The binder covers a broad β-sheet face of S-adenosylmethionine decarboxylase proenzyme. Valines form a hydrophobic patch on this surface, with histidines, aromatic side chains and a few charged residues around it.

Target sequence: MNALGKHVIAEFYECDYETINNHELVEDIMLKSVDLSGATTIKSVFHRFSPYGVSGVVVVSESHFAIHTWPEYGYCAVDVFTCGDLIDNQAALDYLKEKFGSKNVSVVEMKRGVLNLGVDLHHKPVGN

Starting binder sequence: GLSPKEVREALEELGEKFKRDFKDADSDEIFAALDQFFADFMNVLAANPDLSSEDREEFMMLMGDLLEEALNQ

Predicted starting complex, target first:
């Protein structure tokens, strides 16, 4: 059974503090990564937290790119939600690594919207 | 599934919940609230597979609008 979409979680370690604590710069970097991925931006919303940290989202057609930064740890978490394989996630992730100055990136991909036919582990013991 | 109007109403209720959660939250709580909002939003869309692509695009624009309202309040 094919998934309706997928969720890529990328964790960027050892990032440049001044970069990932600057919400205007984070927004510019995220918008460019979306462009490089081949997605088309509909809207972006970014918010700066006190005393540090940025959260934001870039909304694209039928998906979104989200980011949370913890400058105190040199760490960012970026979530990319896509439908199918229309987005070049590697191009986006490579750009983010470079611009955040990250030394190490960990990537996990999960499928979303997968209906597990025949698995009755939680209050759904009805077979068809 | 739900009609597009019923879907919009459900999504707007998620936006109102997020606004309440955001208002009193610290930064860690806001990160969690954002993740929950995205998850709930996308689950509503996934539960209504008969929505047109035009409706889905409009609802993605609505996601951005709801976030902007909450984050800029």
């Amino acid at each position: 059974m094919n998934a309706l979409g997928k969720h890529v979680i990328a964790e960027f370690y050892e990032c440049d503090y001044e970069t990932i604590n600057n919400h205007e710069l984070v927004e510019d970097i995220m918008l460019k990564s979306v462009d490089l991925s081949g997605a088309t931006t509909i809207k972006s919303v970014f918010h700066r937290f006190s005393p540090y940290g940025v959260s934001g989202v870039v909304v694209v057609s039928e998906s979104h790119f989200a980011i949370h930064t913890w400058p105190e740890y040199g760490y960012c978490a970026v979530d990319v939600f896509t439908c199918g394989d229309l987005i070049d996630n590697q191009a986006a992730l490579d750009y983010l690594k470079e611009k955040f100055g990250s030394k190490n990136v960990s990537v996990v991909e999960m499928k979303r919207g997968v209906l597990n036919l025949g698995v009755d582990l939680h209050h759904k013991p009805v077979g068809n | 599934g739900l009609s597009p109007k019923e879907v919009r109403e459900a999504l707007e209720e998620l936006g109102e919940k997020f606004k309440r959660d955001f208002k009193d939250a610290d930064s860690d709580e806001i990160f969690a609230a954002l993740d929950q909002f995205f998850a709930d939003f996308m689950n509503v869309l996934a539960a209504n597979p008969d929505l047109s692509s035009e409706d889905r695009e409009e609802f993605m624009m609505l996601m951005g609008d709801l976030l902007e309202e909450a984050l800029n309040q």

The starting binder meets this face mainly through two helices. Helix 2 lies against target F49, W70, H68 and H64, while helix 3 crosses target V45, V57 and V59 and forms salt bridges with target K43. All structures and binding outcomes here are computed, and none is measured. Each trial mutates the incumbent, meaning the best design so far, and is compared with it.

## Trial 1: G64D

Given G64D, the model expects greatly diminished binding. Binder G64, in helix 3, only grazes target K43, V45 and V59. The variant has no reliable pose, so its contacts are unknown, but a carboxylate is probably hard to accommodate so close to the valines. The starting design remains the incumbent.

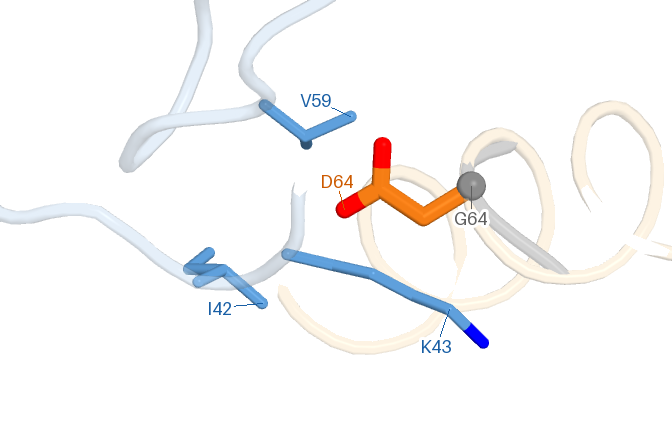
G64D laid onto the earlier design's pose, with the old residue in gray, the new side chain in orange and target I42, K43 and V59 in blue. Throughout, dashed lines are the polar contacts of just the one model drawn; a bond that most other predictions lack is treated as absent in the text.

## Trial 2: L71F

The L71F variant's predicted affinity is much higher than the incumbent's. In helix 3, binder L71 rests against target H47, whereas phenylalanine also reaches V45 and F46. The broad ring plausibly covers this strand more fully. Elsewhere, binder D28 gains a hydrogen bond to target W70 and binder F31 reaches target A77, while binder L34 and D35 lose their contacts with target H68. L71F is carried forward.

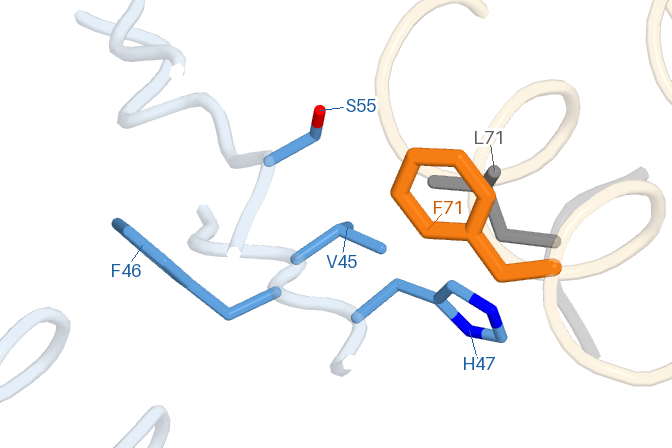
L71F with target V45, F46, H47 and S55.

## Trial 3: G64I

The G64I variant is predicted to bind far worse. Where glycine hardly meets the surface, isoleucine presses on target K43, S44, V45, V57 and V59. Binder L67 gains target V45, but binder E68 loses its salt bridge to target K43. Since a hydrophobic replacement fares badly as well as a charged one, lack of room is the likely problem. G64 stays.

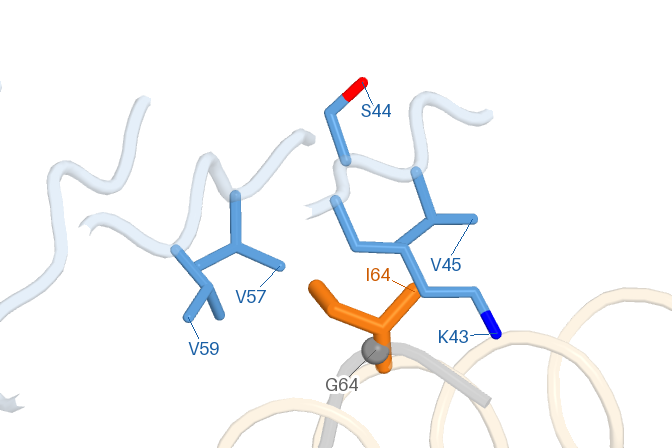
G64I with target K43, S44, V45, V57 and V59.

## Trial 4: F22W

With F22W, the model expects diminished binding. Binder F22 reaches from helix 1 to target H47, and tryptophan keeps that contact while adding target F49. The contacts do not explain the decline. The incumbent keeps F22.

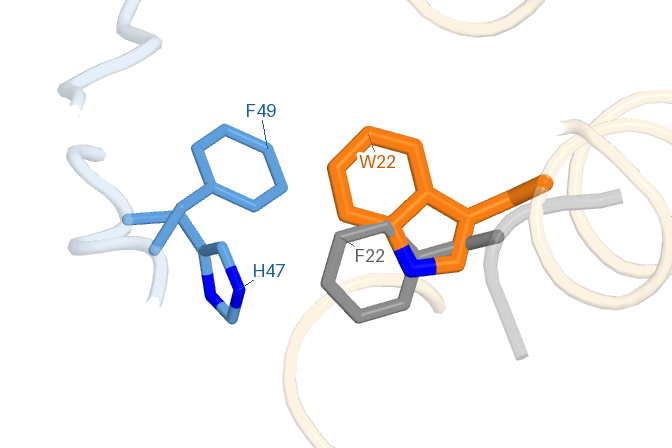
F22W with target H47 and F49.

## Trial 5: E68D and F71N

Computed affinity for the E68D, F71N variant is much lower than the incumbent's. In helix 3, the shorter binder D68 still touches target V45 but loses the salt bridge to target K43. Binder N71 hydrogen-bonds to target H47 while giving up V45 and F46, and the pose shifts. Lost charge pairing and lost hydrophobic cover could both contribute. Neither mutation is kept.

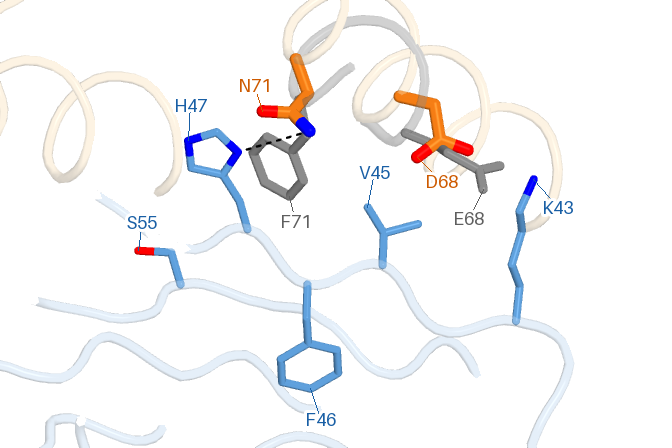
E68D and F71N with target K43, V45, F46 and H47.

## Trial 6: L34Y

The L34Y variant binds far worse in the model. Binder L34, in helix 2, only brushes target S55, while tyrosine sits against both S55 and H68 of the target. The added contact may come at the cost of crowding or of burying a hydroxyl group. L34 stays.

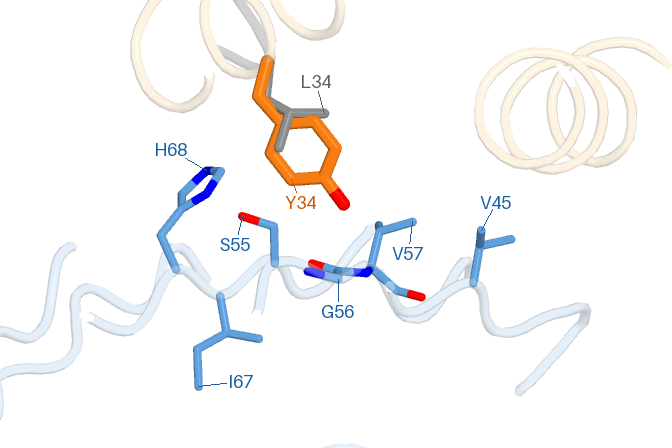
L34Y with target S55, G56, V57 and H68.

## Trial 7: D35Y and L67Y

Given D35Y and L67Y, the model expects sharply reduced binding. In helix 2, binder D35 lies near the like-charged target D79; tyrosine removes that pairing and contacts target H7 and D79. In helix 3, binder Y67 touches target V57, as leucine does.

The pose shifts, and binder F71 gains contacts while binder F22, D28 and F38 lose target H47, W70 and V57, respectively. The added bulk may outweigh any relief of repulsion, though neither mutation can be singled out. The incumbent stands.

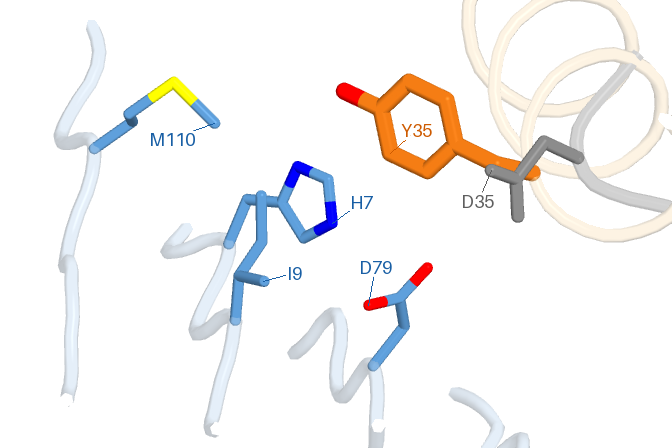
D35Y with target H7, I9, D79 and M110.

## Trial 8: M60E and F71L

The M60E, F71L variant's modelled affinity is far below the incumbent's. Binder M60, in helix 3, normally lies against target V59, E62 and S63, but the model cannot place this variant with confidence. F71L undoes the gain of trial 2, so any separate cost of a charge at position 60 is unknown. Both mutations are dropped.

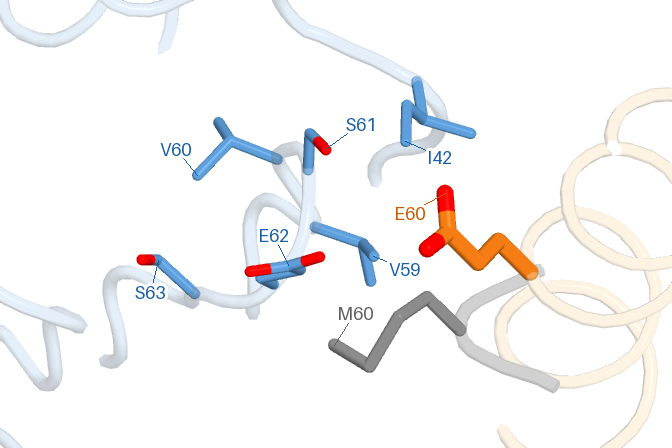
M60E with target V59, S61, E62 and S63.

## Trial 9: D28P

The D28P variant is predicted to bind worse. Binder D28, early in helix 2, hydrogen-bonds to target W70, whereas proline makes no lasting contact with the target. Binder F31 also loses target A77. The missing hydrogen bond is a reasonable explanation, although proline may also alter the backbone. D28 stays.

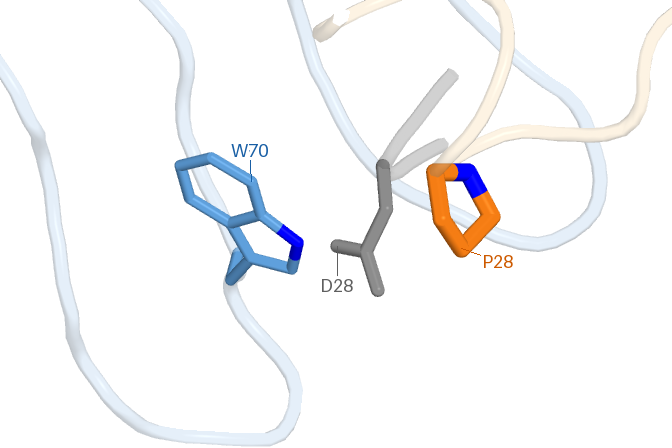
D28P with target W70.

## Trial 10: F31N and F71L

With F31N and F71L, the model expects much weaker binding. Binder F31, in helix 2, nestles against target H68, W70 and A77. Asparagine hydrogen-bonds to target S55 and H68 but gives up W70 and A77, and binder L71 retains only target H47. The pose shifts, and binder F22, M61 and E68 lose contacts too. The new hydrogen bonds apparently cannot make up for both rings, but F71L obscures the effect of F31N alone. Neither is kept.

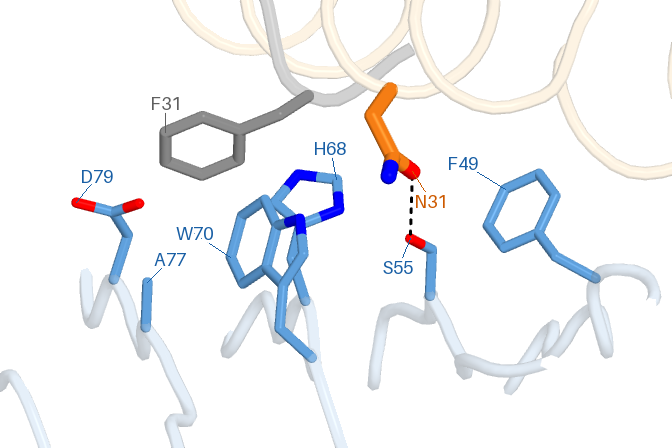
F31N with target F49, S55, H68, W70 and A77.

## Trial 11: F38L and L67V

Predicted affinity for the F38L, L67V variant is higher than the incumbent's. In helix 2, binder L38 keeps target V57 and H64 but lets go of A66. In helix 3, binder V67 keeps target V57 and adds V45. Binder M63 gains target V59, while binder F31 loses target A77.

Both mutated side chains face target V57, so smaller hydrophobic residues may let the helices settle more comfortably around it. The trial does not show which mutation matters more, and both are carried forward.

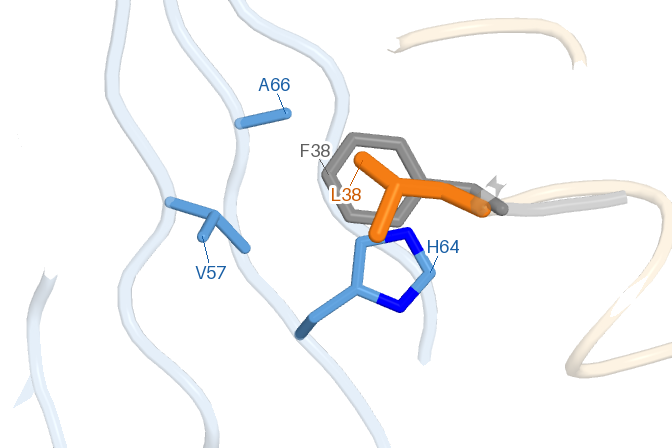
F38L with target V57, H64 and A66.

## Trial 12: G64F and E68V

The G64F, E68V variant is computed to bind far worse. Binder F64 pushes against target K43, S44, V45 and V59, where glycine makes little contact, and binder V68 keeps target V45 but cannot pair with K43. The pose shifts, and binder D65 also loses its salt bridge to that lysine. This fits a lack of room at position 64, although the lost charge may contribute. The incumbent is unchanged.

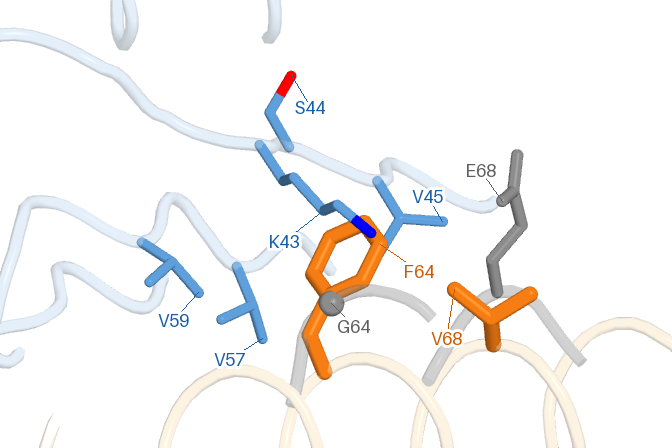
G64F and E68V with target K43, S44, V45, V57 and V59.

## Trial 13: M61K

Given M61K, the model expects essentially unaltered binding. Binder M61, in helix 3, leans on target I42 and K43, while lysine only skims I42. That packing seems to contribute little. The incumbent keeps M61.

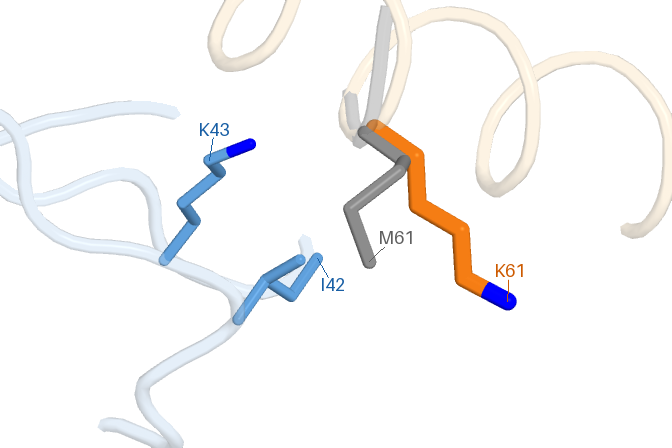
M61K with target I42 and K43.

## Trial 14: L34F and F71I

The L34F, F71I variant's predicted affinity is much lower than the incumbent's. Binder L34 now touches target H68, and phenylalanine extends this to S55, G56 and V57. Binder I71 holds target H47 but loses V45 and F46, and binder S27, D28 and M63 also lose contacts. Crowding at position 34 and reduced cover at position 71 would both fit earlier trials. Neither mutation is kept.

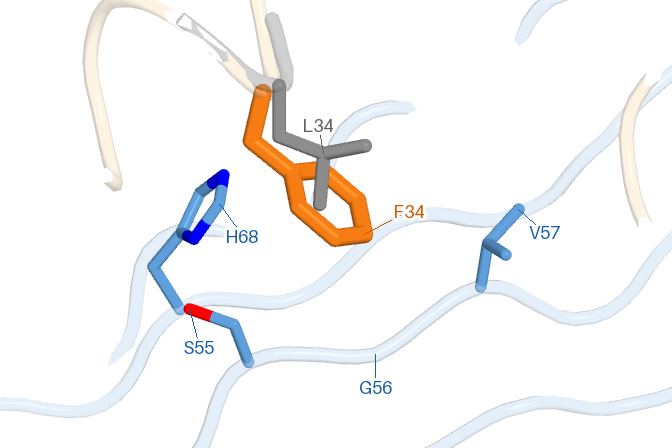
L34F with target S55, G56, V57 and H68.

## Trial 15: M60N and M63L

The M60N, M63L variant binds far worse in the model. Binder N60 trades packing against target V59, E62 and S63 for a hydrogen bond to the backbone of target S61. One turn along helix 3, binder L63 contacts target H64 in place of V59. Both positions thus leave target V59, which suggests that covering it matters. Both methionines stay.

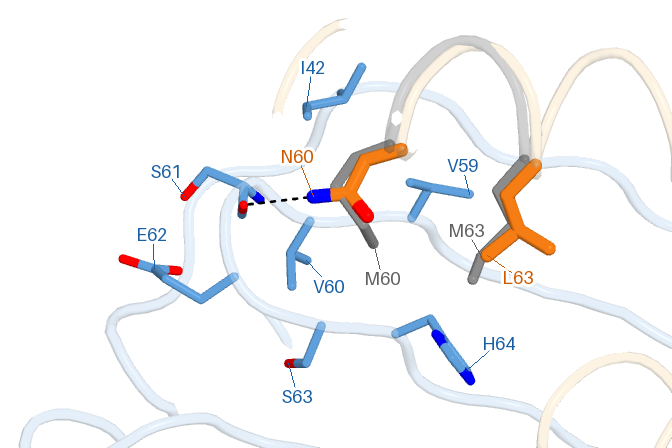
M60N and M63L with target V59, S61, E62, S63 and H64.

## Trial 16: M63D

With M63D, the model expects greatly diminished binding. Aspartate abandons the methionine's contact with target V59 and hydrogen-bonds to target H64. Binder F31 gains target A77, and binder L38 and A39 reach target F81. These gains probably cannot pay for replacing hydrophobic cover with a charge beside the valine patch. M63 stays.

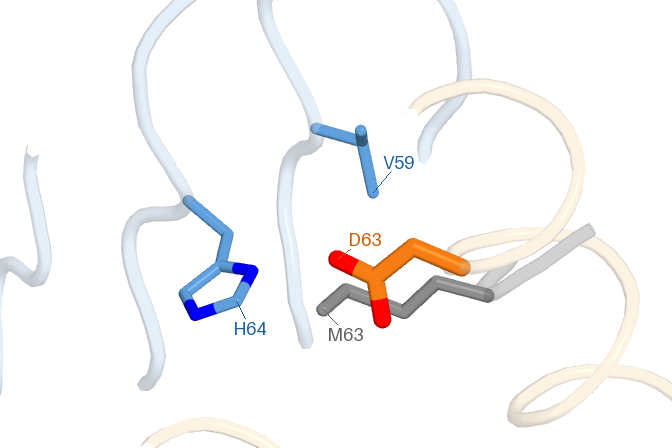
M63D with target V59 and H64.

## Trial 17: S27R

The S27R variant's computed affinity is higher than the incumbent's. Binder S27, early in helix 2, touches only target F49. Arginine keeps that contact, lies against target Y52 and W70, hydrogen-bonds to the Y52 backbone and forms a salt bridge with target E72. Binder F31 adds target T69 and a backbone hydrogen bond to target H68.

Arginine seems to suit this site because its long chain can lie along aromatic rings while its charged tip finds polar partners. S27R is carried forward.

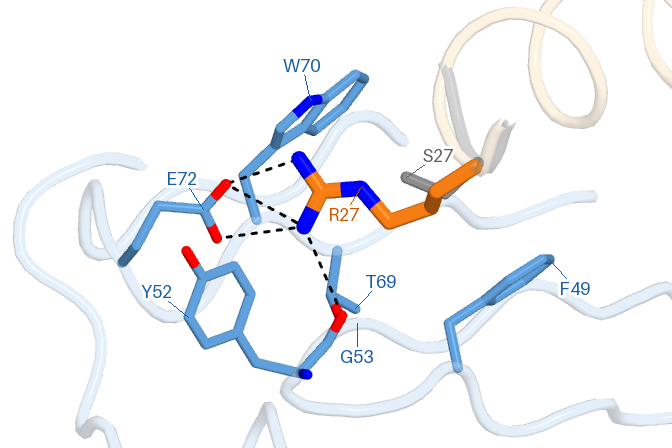
S27R with target F49, Y52, W70 and E72.

## Trial 18: V67A

The V67A variant is predicted to bind about as well as the incumbent. Binder V67 sits against target V45 and V57, which alanine scarcely reaches, and binder F71 loses target F46. Close packing at position 67 appears dispensable, but removing it brings no clear gain. V67 stays.

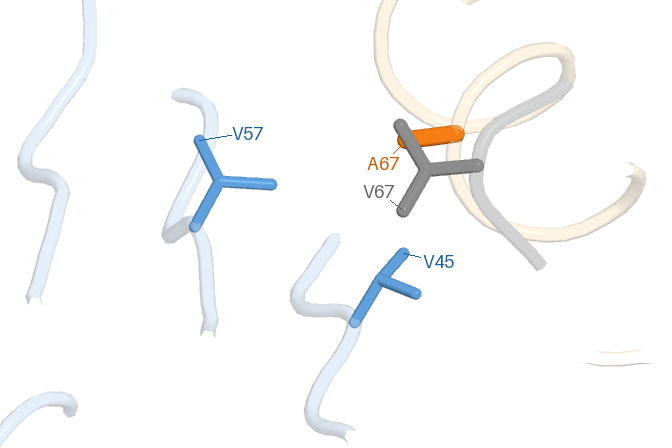
V67A with target V45 and V57.

## The resulting design

The best design overall is the trial 17 variant, which carries S27R, F38L, L67V and L71F. It is predicted to bind far better than the start, and its interface is modelled with confidence.

Final binder sequence: GLSPKEVREALEELGEKFKRDFKDADRDEIFAALDQFLADFMNVLAANPDLSSEDREEFMMLMGDLVEEAFNQ

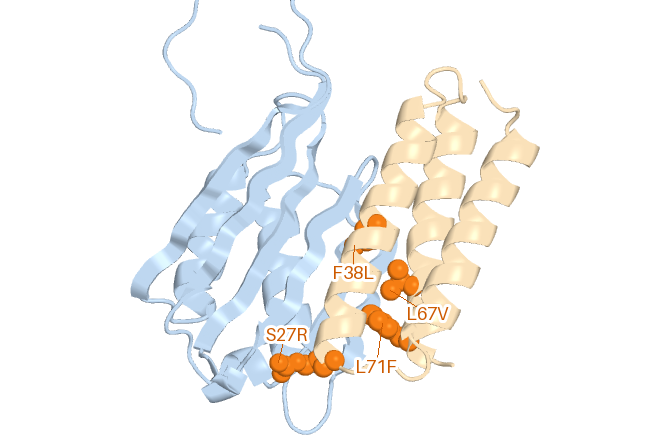
The whole final complex, with the target in pale blue, the binder in pale orange and the side chains changed by S27R, F38L, L67V and L71F as orange spheres.

## What this target wants from a binder

The predictions favor large side chains around the margin of the valine patch. The clearest cases are phenylalanine at binder position 71, against target V45, F46 and H47, and arginine at position 27, among target F49, Y52, W70 and E72. They also prefer aspartate to proline at binder position 28, and phenylalanine to tryptophan at 22. Binder F31 covers target H68 and W70, and the acidic binder D65 and E68 pair with target K43, although no trial isolates these three residues.

Over the patch, the predictions favor a close, nonpolar fit: glycine at binder position 64, leucine at 34, and leucine at 38 together with valine or alanine at 67. Methionines at binder positions 60 and 63 cover target V59, with more direct evidence for 63, while position 61 tolerates lysine.

The changes to avoid are adding a side chain at binder position 64, an aromatic ring at 34 or a negative charge at 63, and removing the ring at 71. Extra contacts or hydrogen bonds do not reliably raise predicted affinity here, particularly when they appear to crowd the sheet or replace its hydrophobic cover.